# Designing an antibody Fv against an ASCH domain-containing protein

The target is an ASCH domain-containing protein from unclassified Chloroflexota. The site considered here comprises several strands and an adjoining loop.

Target sequence: MAEAIVSPDGKLQITRHSIVYPTMGPKSVQGALKNLSTAPVSAEIVVEFYDEPGTPLGQSTGVFKDIAPGEIRLFDLWAERLPNMYEVESHKIISLRTIA

Starting Fv: VH: EVQLQQSGAELVRPGASVKLSCTASGFTSTYYYTHWVKQRPEQGLEWIGRIFAYFGRTEYDPSFQGKATITADTSSNTAYLELSSLTSEDTAVYYCTREDFVEGPYLEYWGQGTSVTVSS VL: DIQMTQSPASLSASVGETVTITCRASGNIDNELAWYQQKQGKSPQLLVYNADDLADGVPSRFSGSGSGTQYSLKINSLQPEDFGSYYCQHYYDGPPYTFGGGTKLEVK

In silico complex, binder last:
């Protein structure tokens, strides 16, 4: 289980994120996003994927609108449209931010 | 209360298929993986695979590829395990179990188990 | 895939004794390990998660410890209800989430 990640403004938290190796389809990062604030916020998450040596293979971006105070939203960000997507071995959340 | 209710015992012949069910009730969260676990007589636990019906994703231990098929019906809150081309090695108790996706991938809730006996 | 080696396979002990069961992972699992108890004829029950966190309702005589590739379950002052089988399971990174081979704890 990866460590929790908090957005720079303190309003958003990713409480769980892990890479998933499905039998069919591209690998993905699944996780949970929580609105820590007292008002609805929208979020952007960017995940970067790496091969076994740690070479960046590309990014996936998720946008999640109107997350209610205290609400947990699940995300499943796919490693698709990457030229070497079957080489994906690890990930990193490289951005978590509120958006308009 | 929170419950995973599994289908009844199965007595089947070699070469047949069987489909086991696991119905959940009393859960307040919708964010669960349902896992299936095999336990042969007097032996340990073997992880078969899991399904996250919310995302439509399934994953299997490589040793169960082609043997096991896991599906779910979200309208009935039921997960299924289908075992194909049965042999004596498939004689076991099969457990369904759930992880709360938000809490973590450890297996907090377990069904009562379904006994499958493959005999000629 | 990460392999779990659990020892001992069986263990005899008396009520009141303290026992330790170990699991070794073939690679680092970063404390992503659970312990389960299975009493004869029953489903497994979660005891410990994340290596050292007790599940709700589990008596404090149970404790988990370890890091990296080496993990232990300790049972202080065994009670009659503690006899049965114990399994570790890793859930590091992604599946498969393999179990250890189990430890059968029997009354001496």
């Amino acid at each position: 289980m990866a460590e929790a990640i908090v957005s720079p403004d303190g309003k958003l938290q990713i409480t769980r994120h892990s890479i998933v190796y499905p039998t069919m389809g591209p690998k993905s990062v699944q996780g949970a996003l929580k609105n820590l604030s007292t008002a609805p916020v929208s979020a952007e998450i960017v995940v970067e994927f790496y091969d076994e040596p740690g070479t960046p293979l590309g990014q996936s971006t998720g946008v999640f609108k109107d997350i209610a105070p205290g609400e947990i939203r699940l995300f499943d960000l796919w490693a698709e449209r990457l030229p070497n997507m079957y080489e994906v071995e690890s990930h990193k959340i490289i951005s978590l931010r509120t958006i308009a | 209360e929170v419950q995973l209710q599994q289908s009844g015992a199965e007595l089947v012949r070699p070469g047949a298929s069987v489909k086991l069910s696991c119905t959940a009730s009393g859960f307040t969260s919708t964010y669960y993986y349902t896992h299936w676990v095999k336990q042969r007589p007097e032996q340990g636990l073997e992880w078969i695979g899991r399904i996250f019906a919310y995302f439509g994703r399934t994953e299997y231990d490589p040793s169960f590829q082609g043997k096991a098929t896991i599906t779910a019906d979200t309208s009935s809150n039921t997960a299924y395990l289908e075992l194909s081309s049965l042999t004596s090695e498939d004689t076991a108790v099969y457990y369904c179990t759930r992880e709360d996706f938000v809490e973590g991938p450890y297996l907090e809730y377990w069904g009562q188990g379904t006994s499958v006996t493959v005999s000629s | 895939d990460i392999q779990m080696t659990q020892s001992p396979a069986s263990l005899s002990a008396s009520v009141g004794e303290t026992v330790t069961i170990t699991c070794r992972a073939s690679g680092n699992i970063d404390n992503e390990l659970a312990w389960y108890q299975q009493k004869q004829g029953k489903s497994p029950q979660l005891l410990v998660y994340n290596a050292d966190d007790l599940a709700d309702g589990v008596p404090s005589r149970f404790s988990g410890s370890g890091s990296g590739t080496q993990y232990s379950l300790k049972i202080n002052s065994l009670q009659p209800e503690d006899f049965g089988s114990y399994y570790c399971q890793h859930y590091y990174d992604g599946p498969p989430y393999t179990f250890g081979g189990g430890t059968k704890l029997e009354v001496k």

Nothing here is measured: all structures and outcomes are computed predictions. Binder residues are labelled HC (heavy chain) or LC (light chain), and unlabelled residues belong to the target. Numbering is sequential along each chain, following no antibody scheme. Each variant is built on and compared with the reference, the best design so far.

## HC Y to W at position 33 and Y to N at position 54

These tyrosines lie in CDR-H1 and CDR-H2. The starting Fv cannot be placed reliably on the target, so their contacts are unknown. The replacements weaken predicted binding. Placement stays uncertain, leaving no structural explanation.

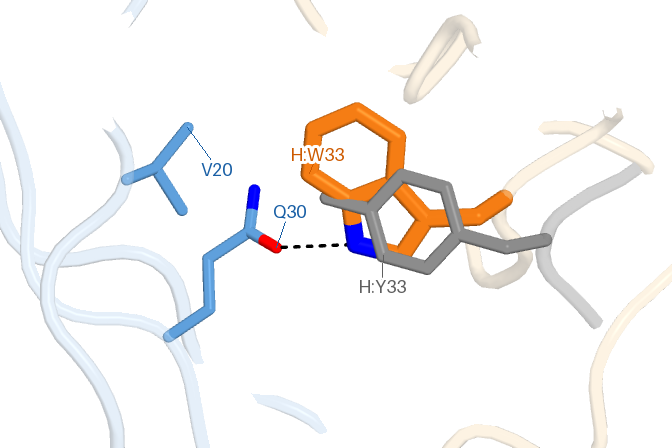
HC Y to W at position 33, with the old side chain gray, the new one orange, and target V20 and Q30 blue. Here and below, any dashes link polar atoms that lie close in one sampled model; the text goes by what most predictions agree on, which may be fewer bonds.

## HC T to I at position 34 and F to L at position 55; LC D to N at position 93

The original residues, in CDR-H1, CDR-H2 and CDR-L3, have no assignable partners. This variant behaves as a compromised binder in the prediction. It yields no dependable interface to interpret.

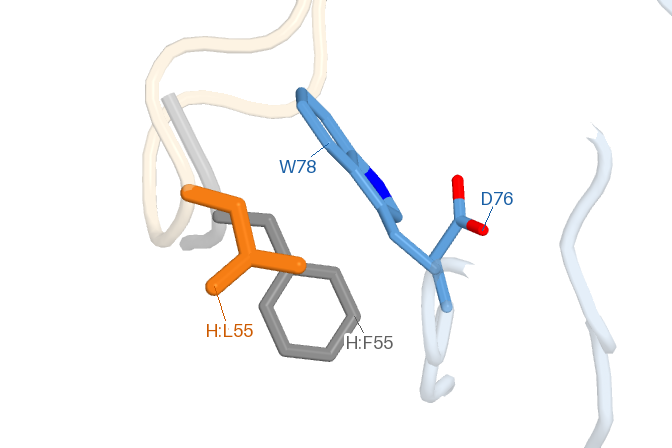
HC F to L at position 55, with target D76 and W78.

## HC F to Q at position 55 and E to F at position 99; LC D to G at position 93

These replacements remove a CDR-H2 ring and acids in CDR-H3 and CDR-L3, all with unknown contacts. Relative to the reference, predicted binding deteriorates. Neither a pose nor a cause can be established.

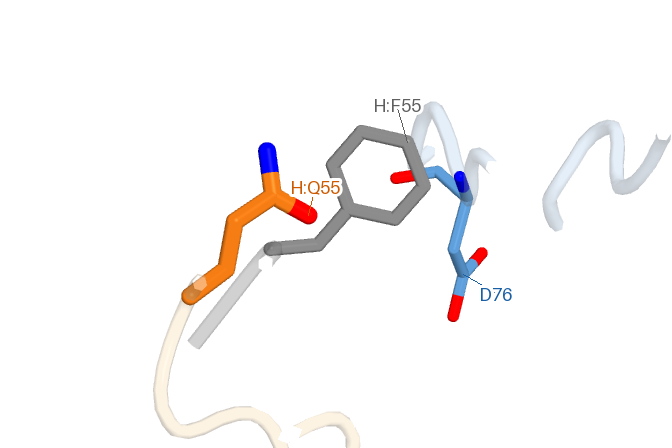
HC F to Q at position 55, with target D76.

## HC F to L at position 52 and E to D at position 108

Contacts are likewise undefined for these CDR-H2 and CDR-H3 residues. The pair improves predicted binding and is carried forward. In the pose that emerges, HC L52 grazes L74, while HC D108 has no lasting partner. The smaller leucine may let CDR-H2 settle against the strands, although neither replacement is tested alone.

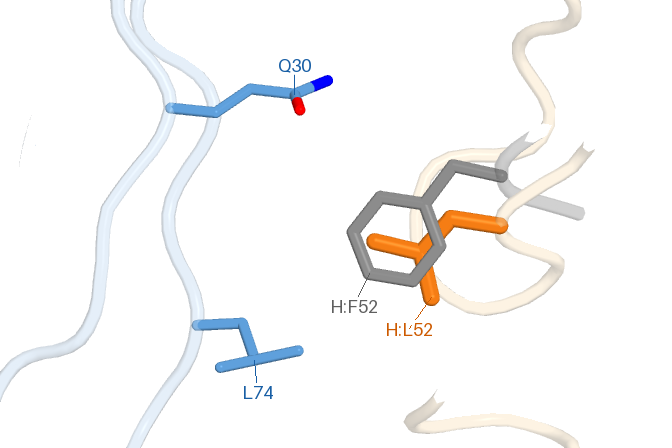
HC F to L at position 52, with target Q30 and L74.

## HC F to L at position 55; LC Y to N at position 92

HC F55 rests against Q30, L74, F75 and D76, whereas LC Y92 in CDR-L3 makes no persistent contact. The variant is modelled as a severely compromised binder. Its pose becomes uncertain, perhaps through lost ring packing at the interface or within the Fv.

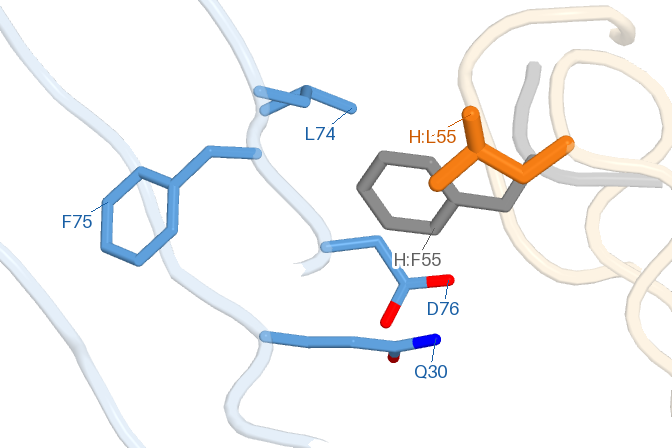
HC F to L at position 55, overlaid on the reference pose with target Q30, L74, F75 and D76.

## LC D to N at position 93 and G to R at position 94

In CDR-L3, LC D93 brushes Y21 and LC G94 has no regular partner. Predicted binding persists essentially unchanged, and the reference stands. LC N93 grazes I19 and Y21, LC R94 lies against Y21 and forms a salt bridge with E89, and HC E59 engages Y21 more closely. Repulsion between the arginine and nearby K27 may offset these gains.

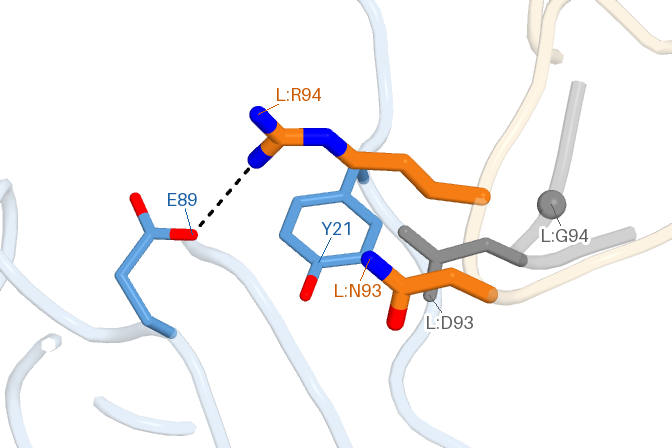
LC D to N at position 93 and G to R at position 94, with target Y21 and E89.

## HC E to V at position 59 and P to Q at position 105

HC E59 in CDR-H2 skims V20 through T23, and HC P105 in CDR-H3 leans on R16. The replacements greatly weaken predicted binding. No reliable pose remains, possibly because a polar partner for the target loop or the rigidity of proline is lost.

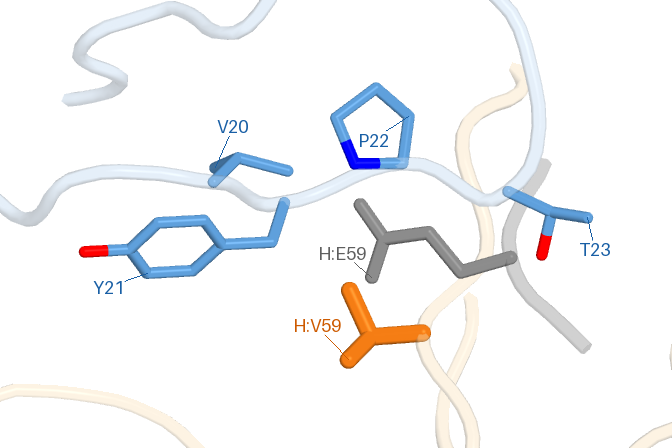
HC E to V at position 59, with target V20 through T23.

## HC F to W at position 55 and R to W at position 57

HC F55 covers Q30 and L74 through D76. Its CDR-H2 neighbour HC R57 contacts P22 and W78, hydrogen-bonds to the P26 backbone and forms a salt bridge with D76. This variant behaves as a much poorer binder in the model. Placement becomes unreliable; two indoles may crowd the site, and neither supplies a charge to pair with D76.

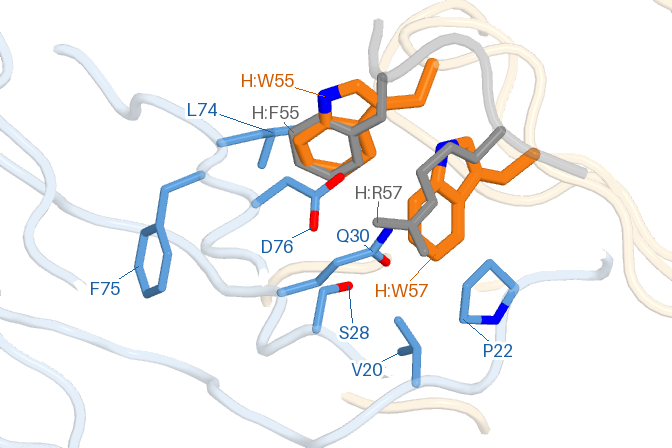
HC F to W at position 55 and R to W at position 57, with target residues including P22, Q30, L74 and D76.

## LC E to Y at position 32 and D to N at position 93

LC E32 in CDR-L1 hydrogen-bonds to the M1 backbone, and LC D93 lightly contacts Y21. Relative to the reference, computed binding deteriorates. The pose is unresolved, so loss of the M1 bond is only a tentative explanation.

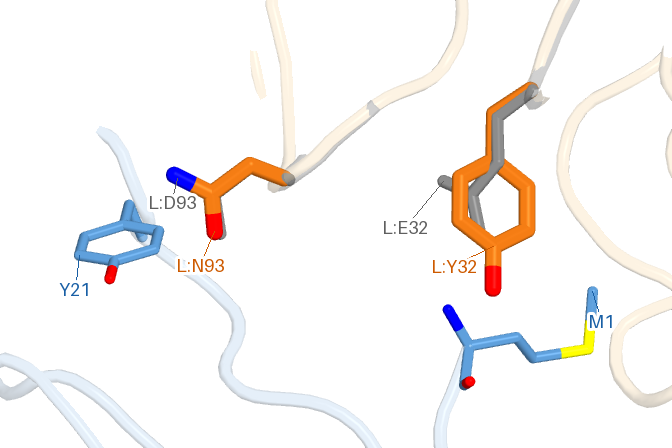
LC E to Y at position 32 and D to N at position 93, overlaid on the reference pose with target M1 and Y21.

## HC L to V at position 52; LC D to G at position 93

HC L52 and LC D93 make glancing contacts with L74 and Y21, respectively. The pair weakens predicted binding. The Fv has no trustworthy placement; valine may fall short of L74, or glycine may loosen CDR-L3.

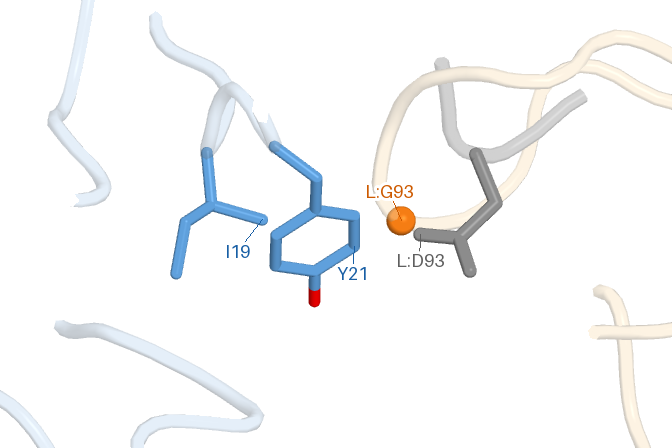
LC D to G at position 93, with target I19 and Y21.

## HC F to L at position 55; LC G to R at position 94 and P to L at position 95

HC F55 lies against Q30 and L74 through D76, while neither CDR-L3 residue consistently reaches the target. The variant is predicted to be an improved binder and becomes the reference.

The pose shifts. HC L55 contacts F75 and D76, LC R94 meets Y21, and LC L95 nestles against V20 and P22 while forming a backbone-to-backbone hydrogen bond with Y21. HC Y31 gains E71 and R73, whereas HC Y33 releases Q30 and HC R57 releases P22 and P26. Unlike proline, leucine has a backbone NH to donate, which may help CDR-L3 pair with the target loop, though its contribution is not isolated.

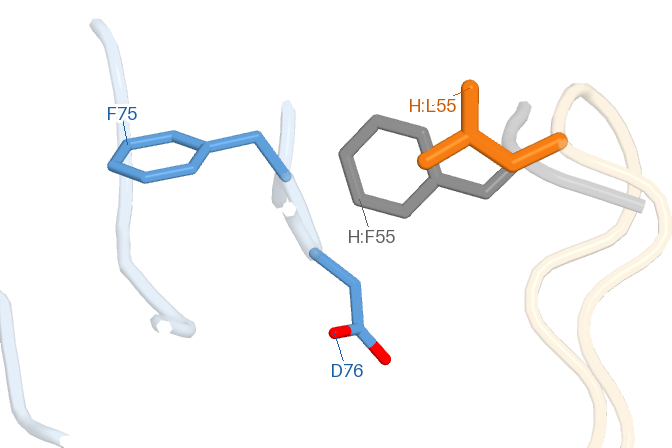
HC F to L at position 55, with the old binder overlaid on the new pose beside target F75 and D76.

## HC A to P at position 53; LC D to N at position 93

HC A53 in CDR-H2 has no stable contact, while LC D93 now lies against Y21 and pairs with its backbone. Relative to the reference, predicted binding improves greatly, and both replacements are kept.

LC N93 preserves those contacts, and HC P53 adds none. Elsewhere, HC F101 gains R73, HC V102 gains I72 and HC Q65 gains M24, while HC Y31 loses its E71 contact and its hydrogen bonds to R73 and L74. Proline may stiffen CDR-H2 favourably. The asparagine also appears in earlier variants that bring no gain, so any benefit from it probably depends on context.

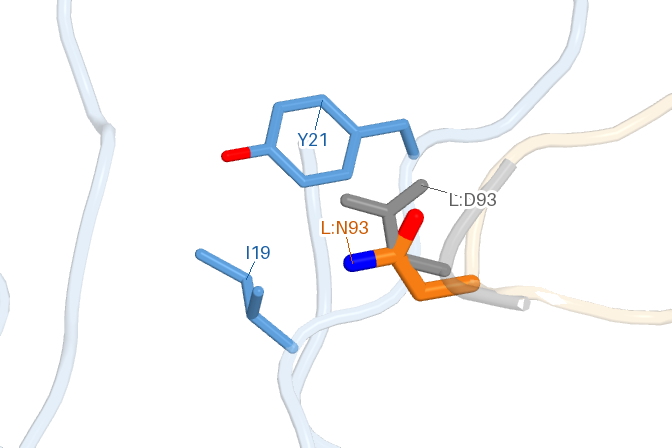
LC D to N at position 93, with target I19 and Y21.

## HC T to I at position 34 and R to K at position 50

HC T34 has no sustained target contact, and HC R50 in CDR-H2 skims V20, Q30 and D76. The replacements sharply weaken predicted binding. HC K50 and HC Y33 hydrogen-bond to Q30, and HC Y31 regains the L74 backbone, but HC F101 loses R73 and HC V102 loses I72. This suggests that the added hydrogen bonds do not compensate for lost CDR-H3 packing.

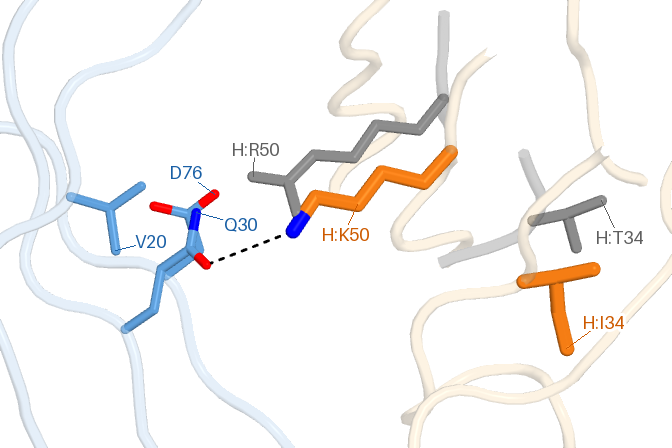
HC T to I at position 34 and R to K at position 50, with target V20, Q30 and D76.

## HC T to L at position 58 and D to N at position 100

Neither residue, in CDR-H2 and CDR-H3 respectively, steadily touches the target. The variant behaves as an improved binder in the prediction and becomes the reference. The new side chains also lack regular partners, and HC Q65 loses M24, so the contacts do not explain the gain.

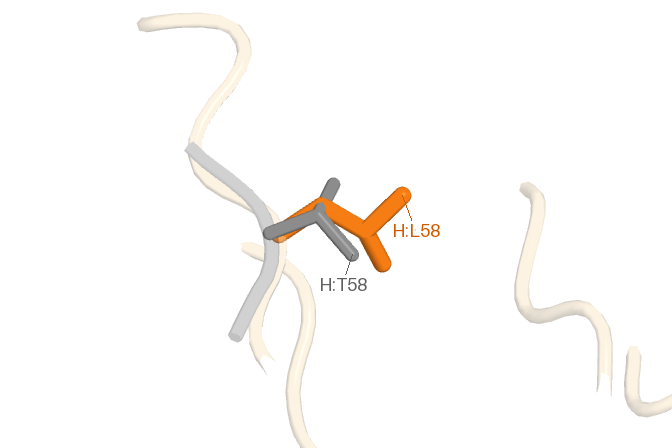
HC T to L at position 58, with no target residue near enough to draw.

## HC Y to I at position 54, R to I at position 57 and F to W at position 101

HC Y54 contacts F64 and R73, and HC R57 contacts W78; they hydrogen-bond to the backbones of L74 and D76, respectively. HC F101 in CDR-H3 sits among A32, I72, R73 and L74. Relative to the reference, expected binding deteriorates severely. No credible pose remains. Isoleucine side chains cannot form hydrogen bonds, and tryptophan may overfill the patch, so any of the three could contribute.

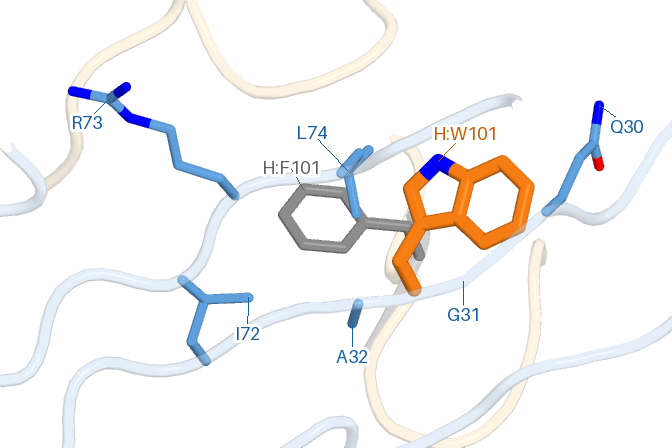
HC F to W at position 101, with target Q30 through A32 and I72 through L74.

## HC E to D at position 103; LC P to Y at position 96 and Y to A at position 97

HC E103 in CDR-H3 grazes R16, while LC P96 and LC Y97 in CDR-L3 brush T23 and V20, respectively. The replacements greatly weaken modelled binding. HC D103 still grazes R16, but both LC positions disengage, and LC L95 loses its backbone bond to Y21. Although HC L55 gains F75, the removed proline and tyrosine may be needed to shape CDR-L3.

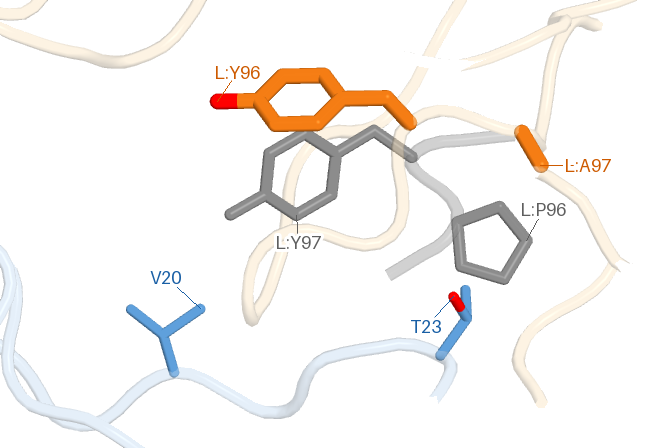
LC P to Y at position 96 and Y to A at position 97, with target V20 and T23.

## The resulting design and the target's preferences

The best design is the variant that introduces HC L58 and HC N100. It also inherits HC L52, P53, L55 and D108, together with LC N93, R94 and L95. It has a confidently modelled interface and is predicted to bind far better than the starting Fv.

Final Fv: VH: EVQLQQSGAELVRPGASVKLSCTASGFTSTYYYTHWVKQRPEQGLEWIGRILPYLGRLEYDPSFQGKATITADTSSNTAYLELSSLTSEDTAVYYCTRENFVEGPYLDYWGQGTSVTVSS VL: DIQMTQSPASLSASVGETVTITCRASGNIDNELAWYQQKQGKSPQLLVYNADDLADGVPSRFSGSGSGTQYSLKINSLQPEDFGSYYCQHYYNRLPYTFGGGTKLEVK

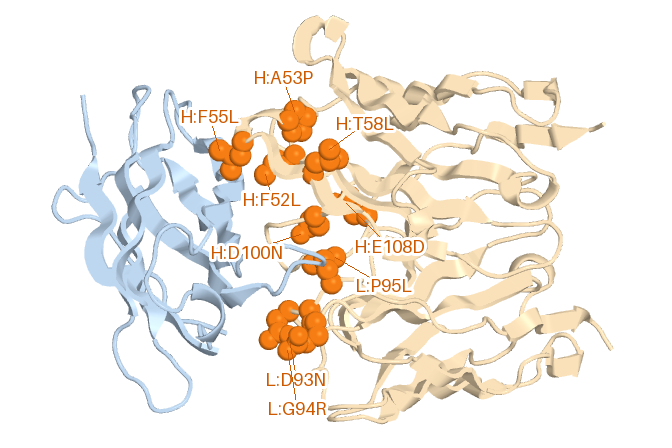
The final complex, with the target pale blue, the binder pale orange and side chains that differ from the start as orange spheres.

On the strands, the predictions favour aromatic and aliphatic side chains over F64, I72, R73 and L74, supplied by HC Y31, Y33, L52, Y54, L55, F101 and V102. Polar groups complete this surface: HC R50 and HC E99 hydrogen-bond to Q30, HC Y33 to D76, and HC Y54 and HC R57 to the strand backbone.

At the target loop, they favour backbone pairing of LC N93 and LC L95 with Y21, with the long side chain of LC R94 alongside. HC E59 and the framework residues HC W47 and HC Y60 hold T23.

Because replacements are always tested in groups, the cautions are inferences. The predictions argue against crowding the strands with tryptophan, removing hydrogen-bonding side chains at HC positions 54, 57 and 59, trading CDR-H3 packing for polar contacts, and disturbing LC P96 and LC Y97.